# Fitting a minibinder to a SnoaL-like domain

How does a small protein hold on to a surface that is partly greasy and partly charged? Nonpolar side chains gain from being buried, while charged ones give up their water reluctantly unless they find a partner. Our target, a SnoaL-like domain-containing protein from Actinomycetes, presents both kinds side by side.

Target sequence: MTKQQVISRPRGLINHRSTGSSPNSGAHRLYKRWITELWAGRRVAGELVAPDFVGHWPTRDVRGPDGLQAEVDRMHLALKELAFVLEVGPVVDGDMIAARWIATGAGEGGPVRYTGNDLLRVADGKIVEYWSGATRS

Starting minibinder, 76 residues: MSIEELLEELKNNPEFRFLYDLYIEMKNSDEILGFSDEDFKRFALAFQRGDKEEQNRILPEKVKRFIKRYLEKFPF

Co-folded model of the target and the binder:
Amino acid sequence: MTKQQVISRPRGLINHRSTGSSPNSGAHRLYKRWITELWAGRRVAGELVAPDFVGHWPTRDVRGPDGLQAEVDRMHLALKELAFVLEVGPVVDGDMIAARWIATGAGEGGPVRYTGNDLLRVADGKIVEYWSGATRS
Amino acid sequence: MSIEELLEELKNNPEFRFLYDLYIEMKNSDEILGFSDEDFKRFALAFQRGDKEEQNRILPEKVKRFIKRYLEKFPF
Repeated sequence: MTKQQVISRPRGLINHRSTGSSPNSGAHRLYKRWITELWAGRRVAGELVAPDFVGHWPTRDVRGPDGLQAEVDRMHLALKELAFVLEVGPVVDGDMIAARWIATGAGEGGPVRYTGNDLLRVADGKIVEYWSGATRS
Repeated sequence: MSIEELLEELKNNPEFRFLYDLYIEMKNSDEILGFSDEDFKRFALAFQRGDKEEQNRILPEKVKRFIKRYLEKFPF
């Protein structure tokens, strides 16, 4: 339990939280890497997710860091210039992360656009579970 | 490793099963791709290790377009 520090900073410098670690900073950092590194095609799945990771895609589960990395790499194989940006969030509450993203890329018939809602669960500094909610727009 | 051994590994590994399915699609296609079993083997191994530069070197543009059309059927 992190106790709020009683001693405030001098006037003119505002700190809404006492010193101490915030669970949200760790989860925010994980999700930033998820969207800006992993889904950008960097080979970092093993750094971000637990060995027993499970990702729930609409038609199947994706298991472990290698499964996740293969899924990302498959998408980059399908679409040139695939890029993800955040539209909403991330919002962190307890061990859960929620966010909404937009993905764009170049398909055979021209530009394509997807949107998706991410739900992730974090444990021990790693992502342990993910629910995919992507839709082509 | 032989192409037959690779295909068996791909077929039985959920992470890379789509590469096996792709190989079958290429072999059943009426398109003349000029993409040999050795080319596919080099590509699949490069994909498994994440070597995107080697993947690009191996894939002629016609084959890249074929792969993209196939994979777009299964986007997520």

Every structure and binding outcome here comes from a computer prediction, and none from a measurement. Each variant makes one edit to the binder and is compared with the current lead, which at first is the starting design.

## Binder helices 3 and 5

Q: The starting design has no reliably modelled position on the target, so Arg69, in helix 5, has no known partner. What does Arg69→Tyr do?

A: Predicted binding is weaker. With an aromatic ring in place of the positive charge, the binder still cannot be placed, so no contacts explain the result.

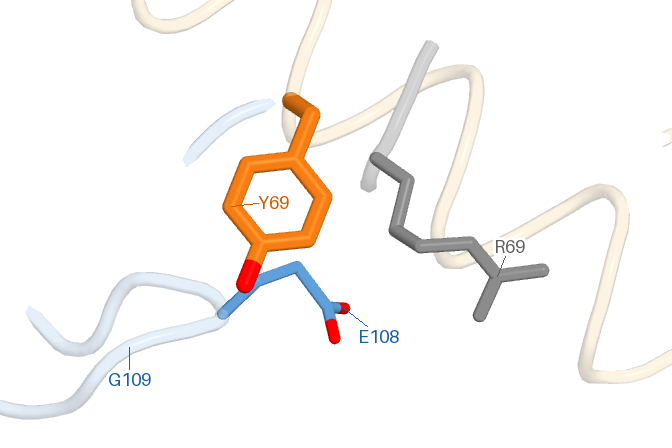
Arg69→Tyr near target Glu108 and Gly109, with the old side chain in gray, the new one in orange and target residues in blue. These views use one predicted model apiece and draw its polar contacts as dashes; the discussion ignores those that don't recur across predictions.

Q: Phe47, in helix 3, likewise has no assignable contacts. What if Phe47→Tyr adds a hydroxyl to its ring?

A: This also weakens predicted binding. The complex remains too uncertain to show why.

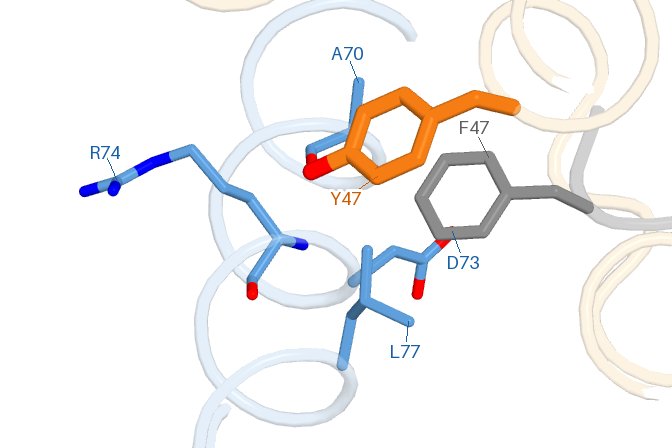
Phe47→Tyr, with target Ala70, Asp73, Arg74 and Leu77.

Q: How does reversing the charge in helix 5, with Arg69→Glu, compare with the start?

A: Binding is predicted to be weaker, and the placement stays unresolved. Both replacements remove a positive charge, which may be what matters here.

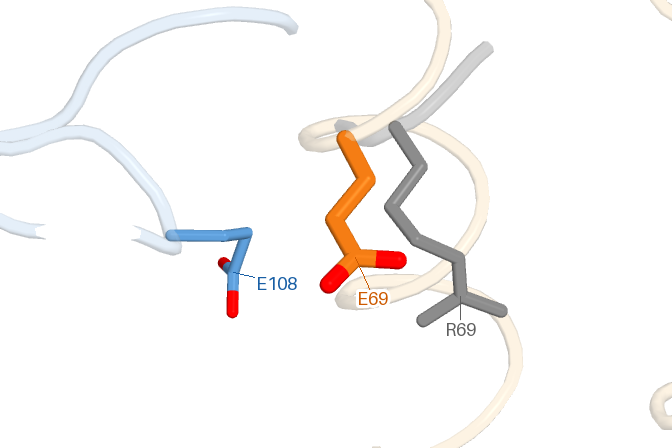
Arg69→Glu, with target Glu108.

Q: Phe47→Leu keeps this helix 3 position nonpolar but removes the ring. What would you expect?

A: The variant has weaker predicted binding and no dependable docking geometry. Greasiness alone seems not to replace phenylalanine, and the starting design remains the current lead.

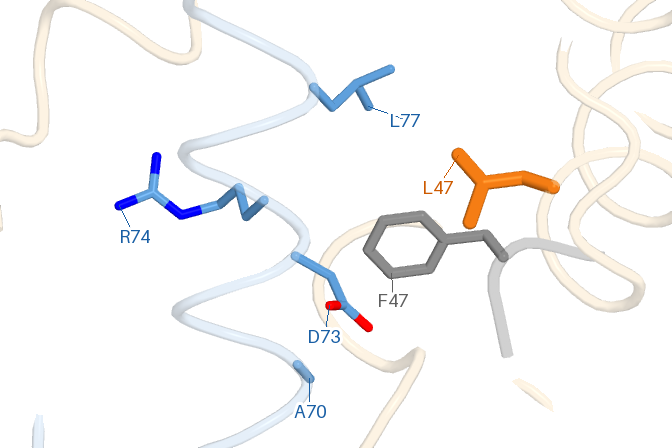
Phe47→Leu, with target Ala70, Asp73, Arg74 and Leu77.

## The loop before helix 2

Q: Glu15 sits in a loop, again without an identifiable partner. What happens when Glu15→Asp shortens it by one methylene?

A: Predicted binding is far stronger, and this variant becomes the current lead. The binder now takes a definite position, with Asp15 forming a salt bridge to target Arg60 and resting against target Gly67. The charge is unchanged, so the shorter, less flexible side chain probably places it better or suits the loop's shape.

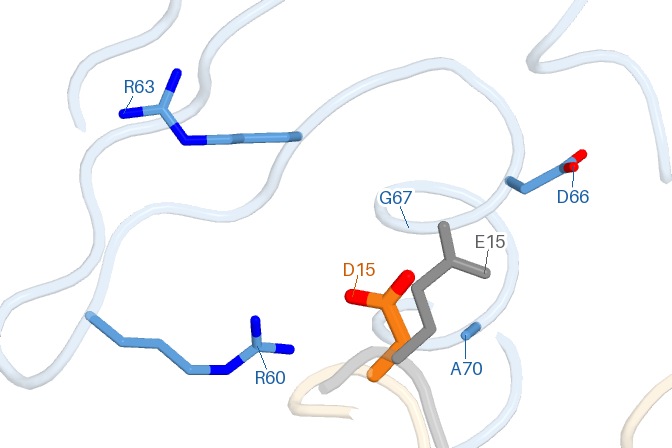
Glu15→Asp, with target Arg60, Arg63, Asp66, Gly67 and Ala70.

## Helix 5 and the tail

Q: Leu71, in helix 5, lies against Leu77 and Ala78 of a target helix. What follows from Leu71→Gly?

A: Predicted binding becomes much weaker. Gly71 only grazes target Ala78. The edit likely costs both nonpolar burial and helix stability, since glycine loosens a backbone.

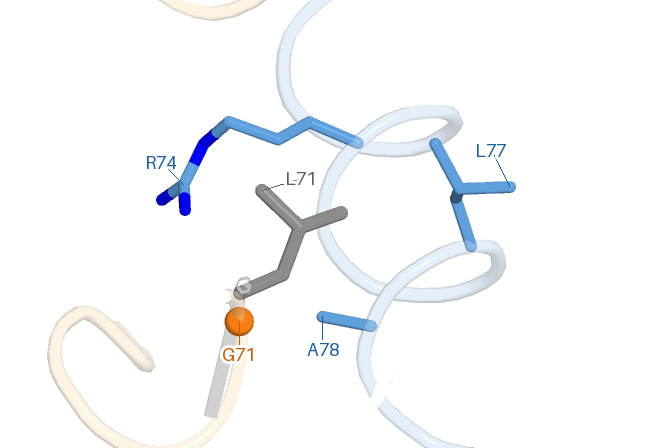
Leu71→Gly, with target Arg74, Leu77 and Ala78.

Q: And Leu71→Val, which offers the same target pair a shorter, branched hydrocarbon?

A: It gives weaker predicted binding. Val71 still meets target Leu77 and Ala78, but contacts shift elsewhere. Binder Lys68 moves from target Lys80 to Ala78, the tail gains contacts with target Arg74 and Thr135, and binder Asp15 loses its salt bridge. The shorter side chain may seat the whole binder differently.

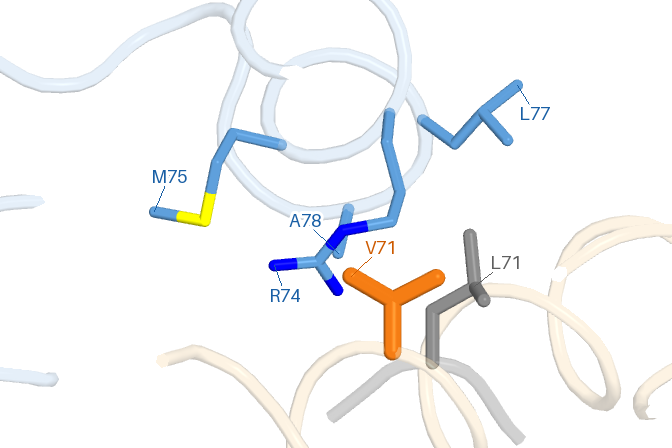
Leu71→Val, with target Arg74, Met75, Leu77 and Ala78.

Q: Next door, Glu72 touches the target loop at Gly107 and Glu108 and hydrogen-bonds to the latter's backbone. How does Glu72→His fare?

A: The prediction is for weaker binding. His72 loses those contacts and merely brushes target Leu79, Val112 and Arg136. A carboxylate readily accepts hydrogen bonds from backbone amides, and histidine apparently cannot stand in for it here.

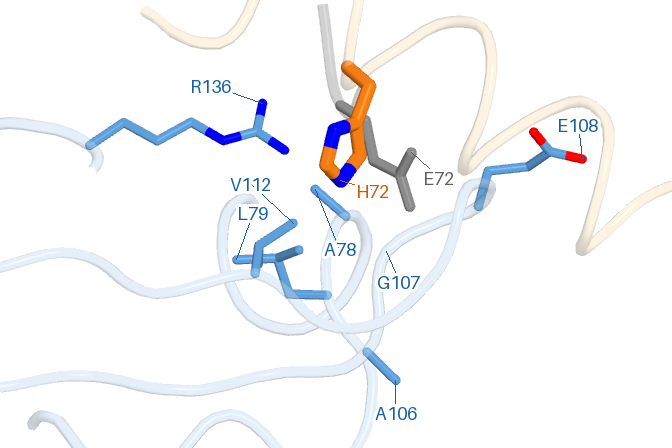
Glu72→His, with target residues including Leu79, Gly107, Glu108, Val112 and Arg136.

Q: Pro75, in the binder's tail, contacts target Tyr114. What does the larger side chain of Pro75→Tyr bring?

A: Predicted binding is about the same, so the edit is not kept. Tyr75 reaches target Met75, Ala78, Leu79, Val112 and Tyr114, while binder Glu72 loses its close fit against target Gly107 and Glu108. The gains and losses may cancel.

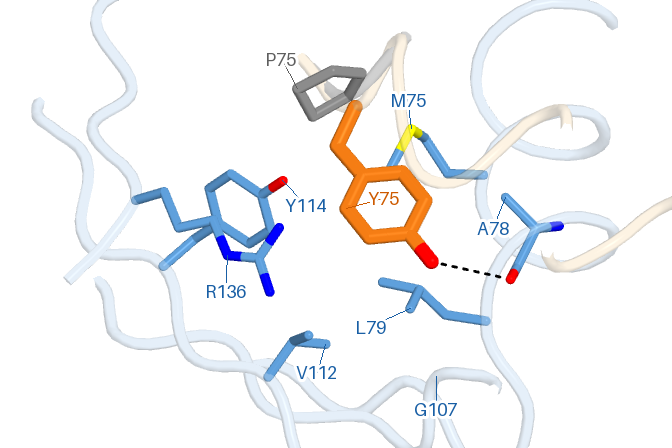
Pro75→Tyr, with target residues including Met75, Ala78, Leu79, Val112 and Tyr114.

## Aromatic side chains at the interface

Q: Phe18, in helix 2, leans on target Arg74. What does Phe18→Ile change?

A: Predicted binding is far weaker, and the binder can no longer be placed reliably. A flat ring can lie along an arginine side chain, an arrangement that branched isoleucine probably reproduces poorly.

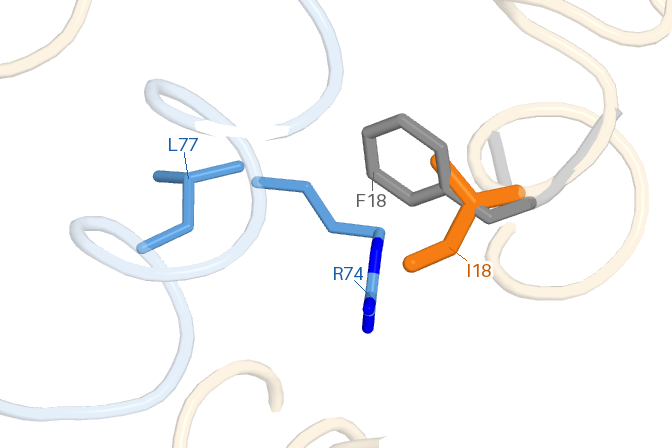
Phe18→Ile, with the variant laid onto the earlier design's pose beside target Arg74 and Leu77.

Q: Phe16, in the loop before helix 2, covers target Ala70. Which way does Phe16→Tyr go?

A: Toward stronger predicted binding, so Tyr16 joins Asp15 in the current lead. The ring still covers target Ala70, and the contacts do not explain the gain. The hydroxyl might suit a position partly exposed to water.

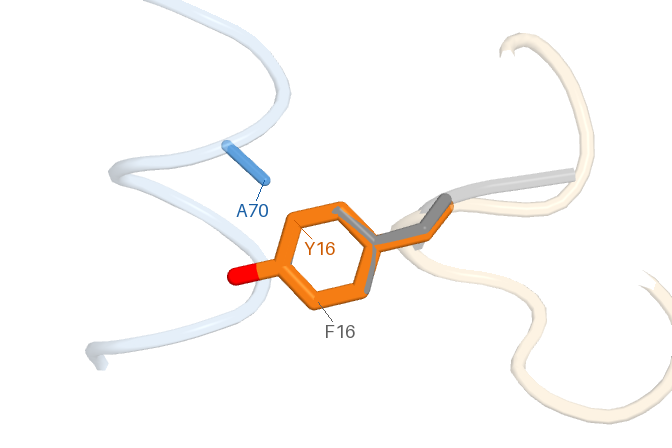
Phe16→Tyr, with target Ala70.

Q: The binder's terminal Phe76 nestles among target Trp39, Met75, Phe84, Trp101, Tyr114 and Ala134. What is the effect of Phe76→Ile?

A: Much weaker binding is predicted. Ile76 retains only target Met75 and Tyr114, suggesting that it is too short and differently shaped to fill this aromatic-rich pocket.

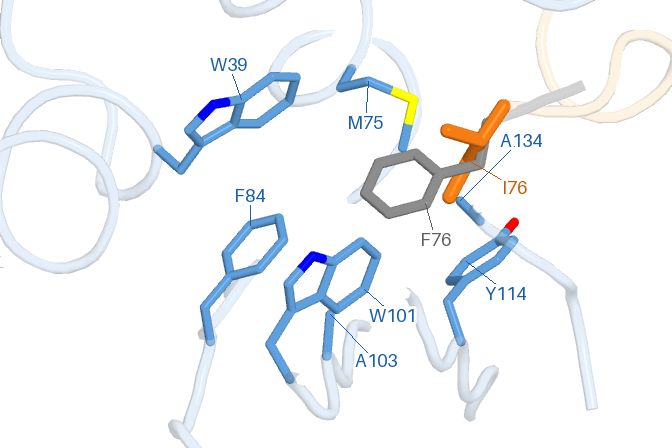
Phe76→Ile, with target Trp39, Met75, Phe84, Trp101, Ala103, Tyr114 and Ala134.

## The turn between helices 3 and 4

Q: Lys52, in helix 4, hydrogen-bonds to the backbone of target Gly41. What comes of Lys52→Glu?

A: Predicted binding weakens sharply. Glu52 finds no lasting partner, and binder Asp15 slips off target Gly67. Lysine can donate a hydrogen bond to a backbone carbonyl and a carboxylate cannot, which plausibly accounts for the loss.

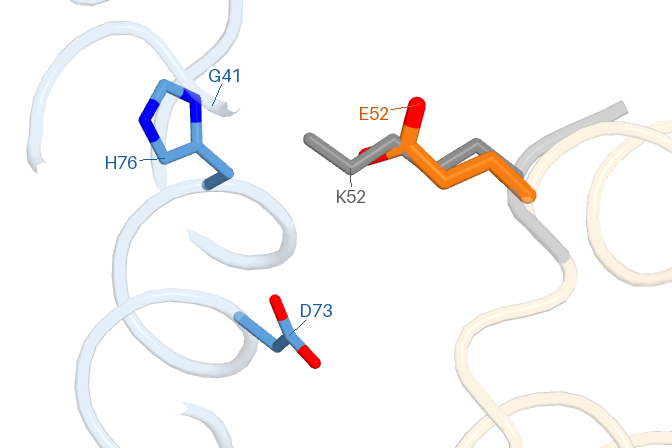
Lys52→Glu, with target Gly41, Asp73 and His76.

Q: Arg49, in helix 3, makes glancing contact with target Arg43. What about Arg49→His?

A: Predicted binding is essentially unchanged, and the current lead keeps Arg49. His49 skims the same target residue, so this position probably contributes little to the interface.

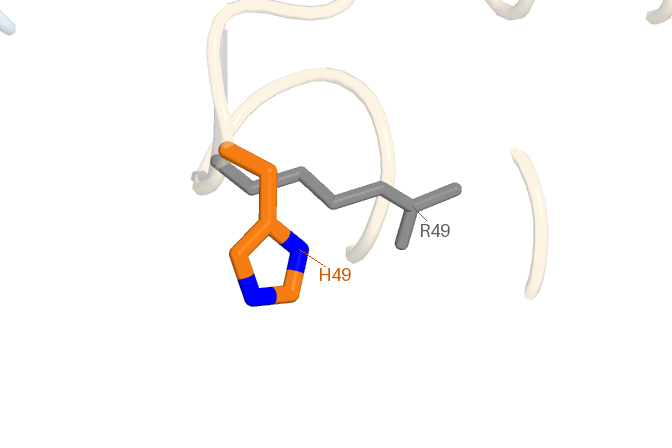
Arg49→His, with no target residue close enough to be drawn.

Q: Gly50, in the adjoining loop, also just reaches target Arg43. What happens when Gly50→Gln gives it a side chain?

A: Predicted binding comes out weaker. Gln50 does settle against target Arg43 and Gln69, so added contact is no guarantee of gain. The turn may need a backbone shape that glycine adopts more easily.

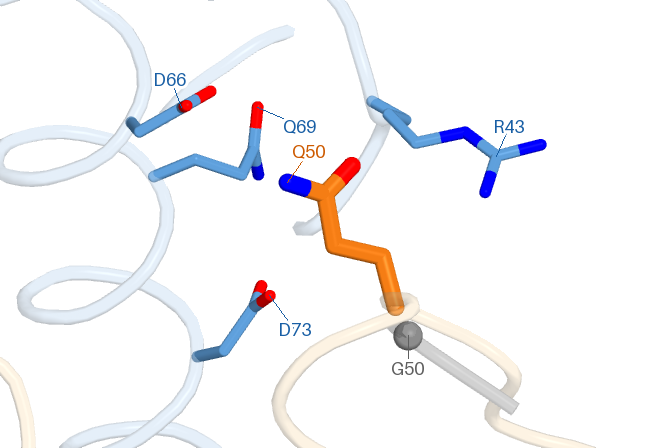
Gly50→Gln, with target Arg43, Asp66, Gln69 and Asp73.

## The target's pocket and neighboring helix

Q: Return to Phe76, in the target's aromatic pocket. How does Phe76→Leu compare with the current lead?

A: Its predicted binding is weaker. Leu76 keeps target Met75, Phe84, Trp101, Tyr114 and Ala134 but misses Trp39. Leucine branches farther from the backbone than isoleucine, which may explain its milder penalty, though neither matches the ring.

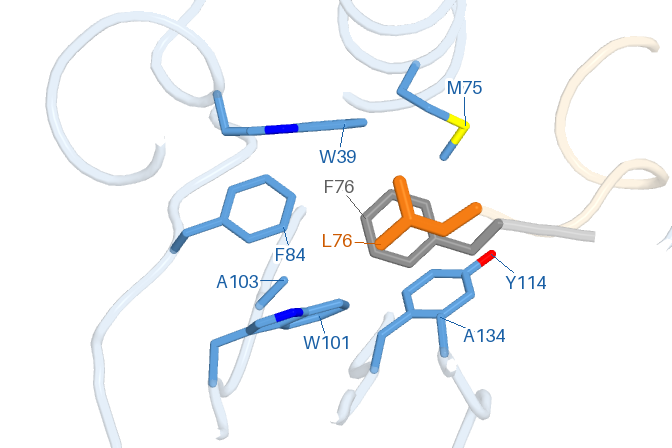
Phe76→Leu, with target Trp39, Met75, Phe84, Trp101, Ala103, Tyr114 and Ala134.

Q: In the current lead, Phe47 of helix 3 lies across target Asp73, Arg74 and Leu77. What does Phe47→Trp do there?

A: It makes predicted binding far weaker, leaving the binder without a well-defined placement. The larger ring may not fit against the target helix. Given the earlier tyrosine and leucine results, the site appears selective for phenylalanine's size and shape.

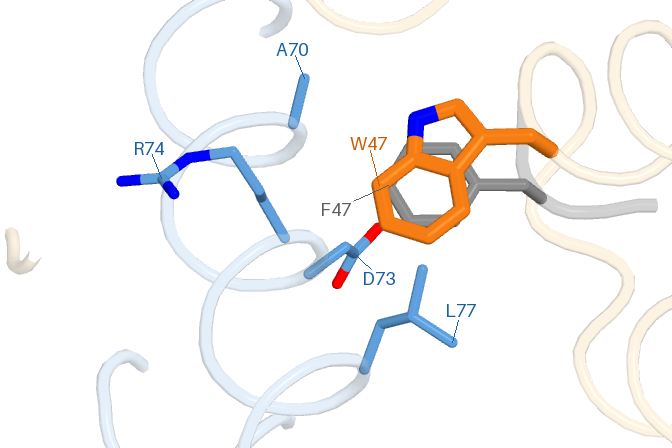
Phe47→Trp, with target Ala70, Asp73, Arg74 and Leu77.

Q: In the tail, Pro75 now makes a backbone hydrogen bond to target Arg74. What do you expect from Pro75→Ala?

A: Predicted binding is stronger, and the edit is carried forward. Ala75 touches target Leu79, as binder Glu72 and Phe76 now do, and Glu72 gains a salt bridge to target Arg136. In exchange, binder Arg65 and Glu72 lose packing against target Glu108, and Phe76 leaves target Trp39. A small residue free of proline's ring may let the tail settle more favorably.

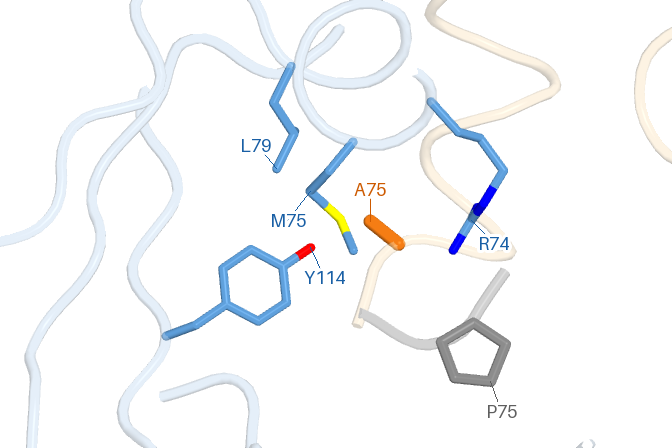
Pro75→Ala, with the old binder laid onto the new pose beside target Arg74, Met75, Leu79 and Tyr114.

Q: The loop residue Asp15 pairs with target Arg60 and touches target Gly67. What results from the similarly branched but nonpolar Asp15→Leu?

A: Binding is predicted to be much weaker. Leu15 contacts target Asp66 and Gly67 but cannot form the salt bridge. Since glutamate also does poorly, this position seems to need both negative charge and short reach.

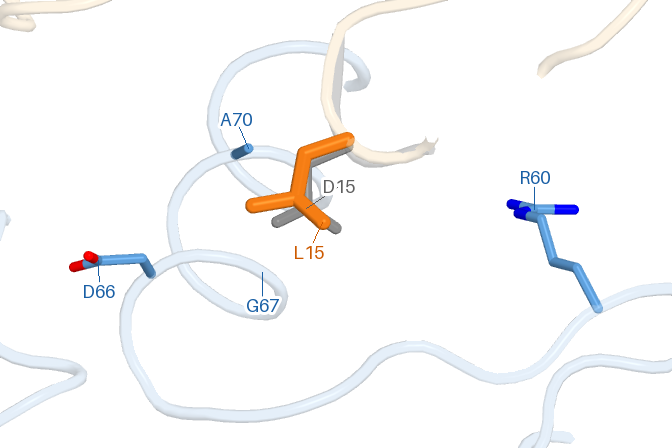
Asp15→Leu, with target Arg60, Asp66, Gly67 and Ala70.

## The whole interface

The best design combines Glu15→Asp, Phe16→Tyr and Pro75→Ala. Its predicted binding is far stronger than that of the start, and its interface is modelled with confidence.

Final sequence: MSIEELLEELKNNPDYRFLYDLYIEMKNSDEILGFSDEDFKRFALAFQRGDKEEQNRILPEKVKRFIKRYLEKFAF

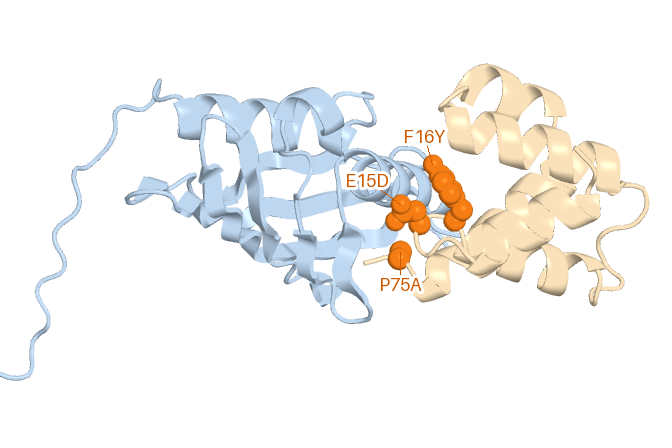
The final complex, with the target in pale blue, the binder in pale orange and side chains that differ from the start as orange spheres.

What, then, does this target want? The predictions favor phenylalanine at binder position 18 against target Arg74, at 47 across the target helix, and at 76 in the aromatic pocket. Binder Leu71 extends this nonpolar surface over target Leu77 and Ala78. Binder Phe43 and Ile67 also touch target Leu77, although no variant tests them.

Around that core, the predictions favor well-placed polar groups on the binder: Asp15 for target Arg60, Lys52 for the backbone of target Gly41, and Glu72 for target Arg136 and the Glu108 backbone. They also prefer tyrosine at binder position 16, glycine at 50, alanine at 75 and, less certainly, arginine at 69. They disfavor reshaping the phenylalanines at 18, 47 and 76, shrinking Leu71, and removing or reversing the charges that have partners on the target.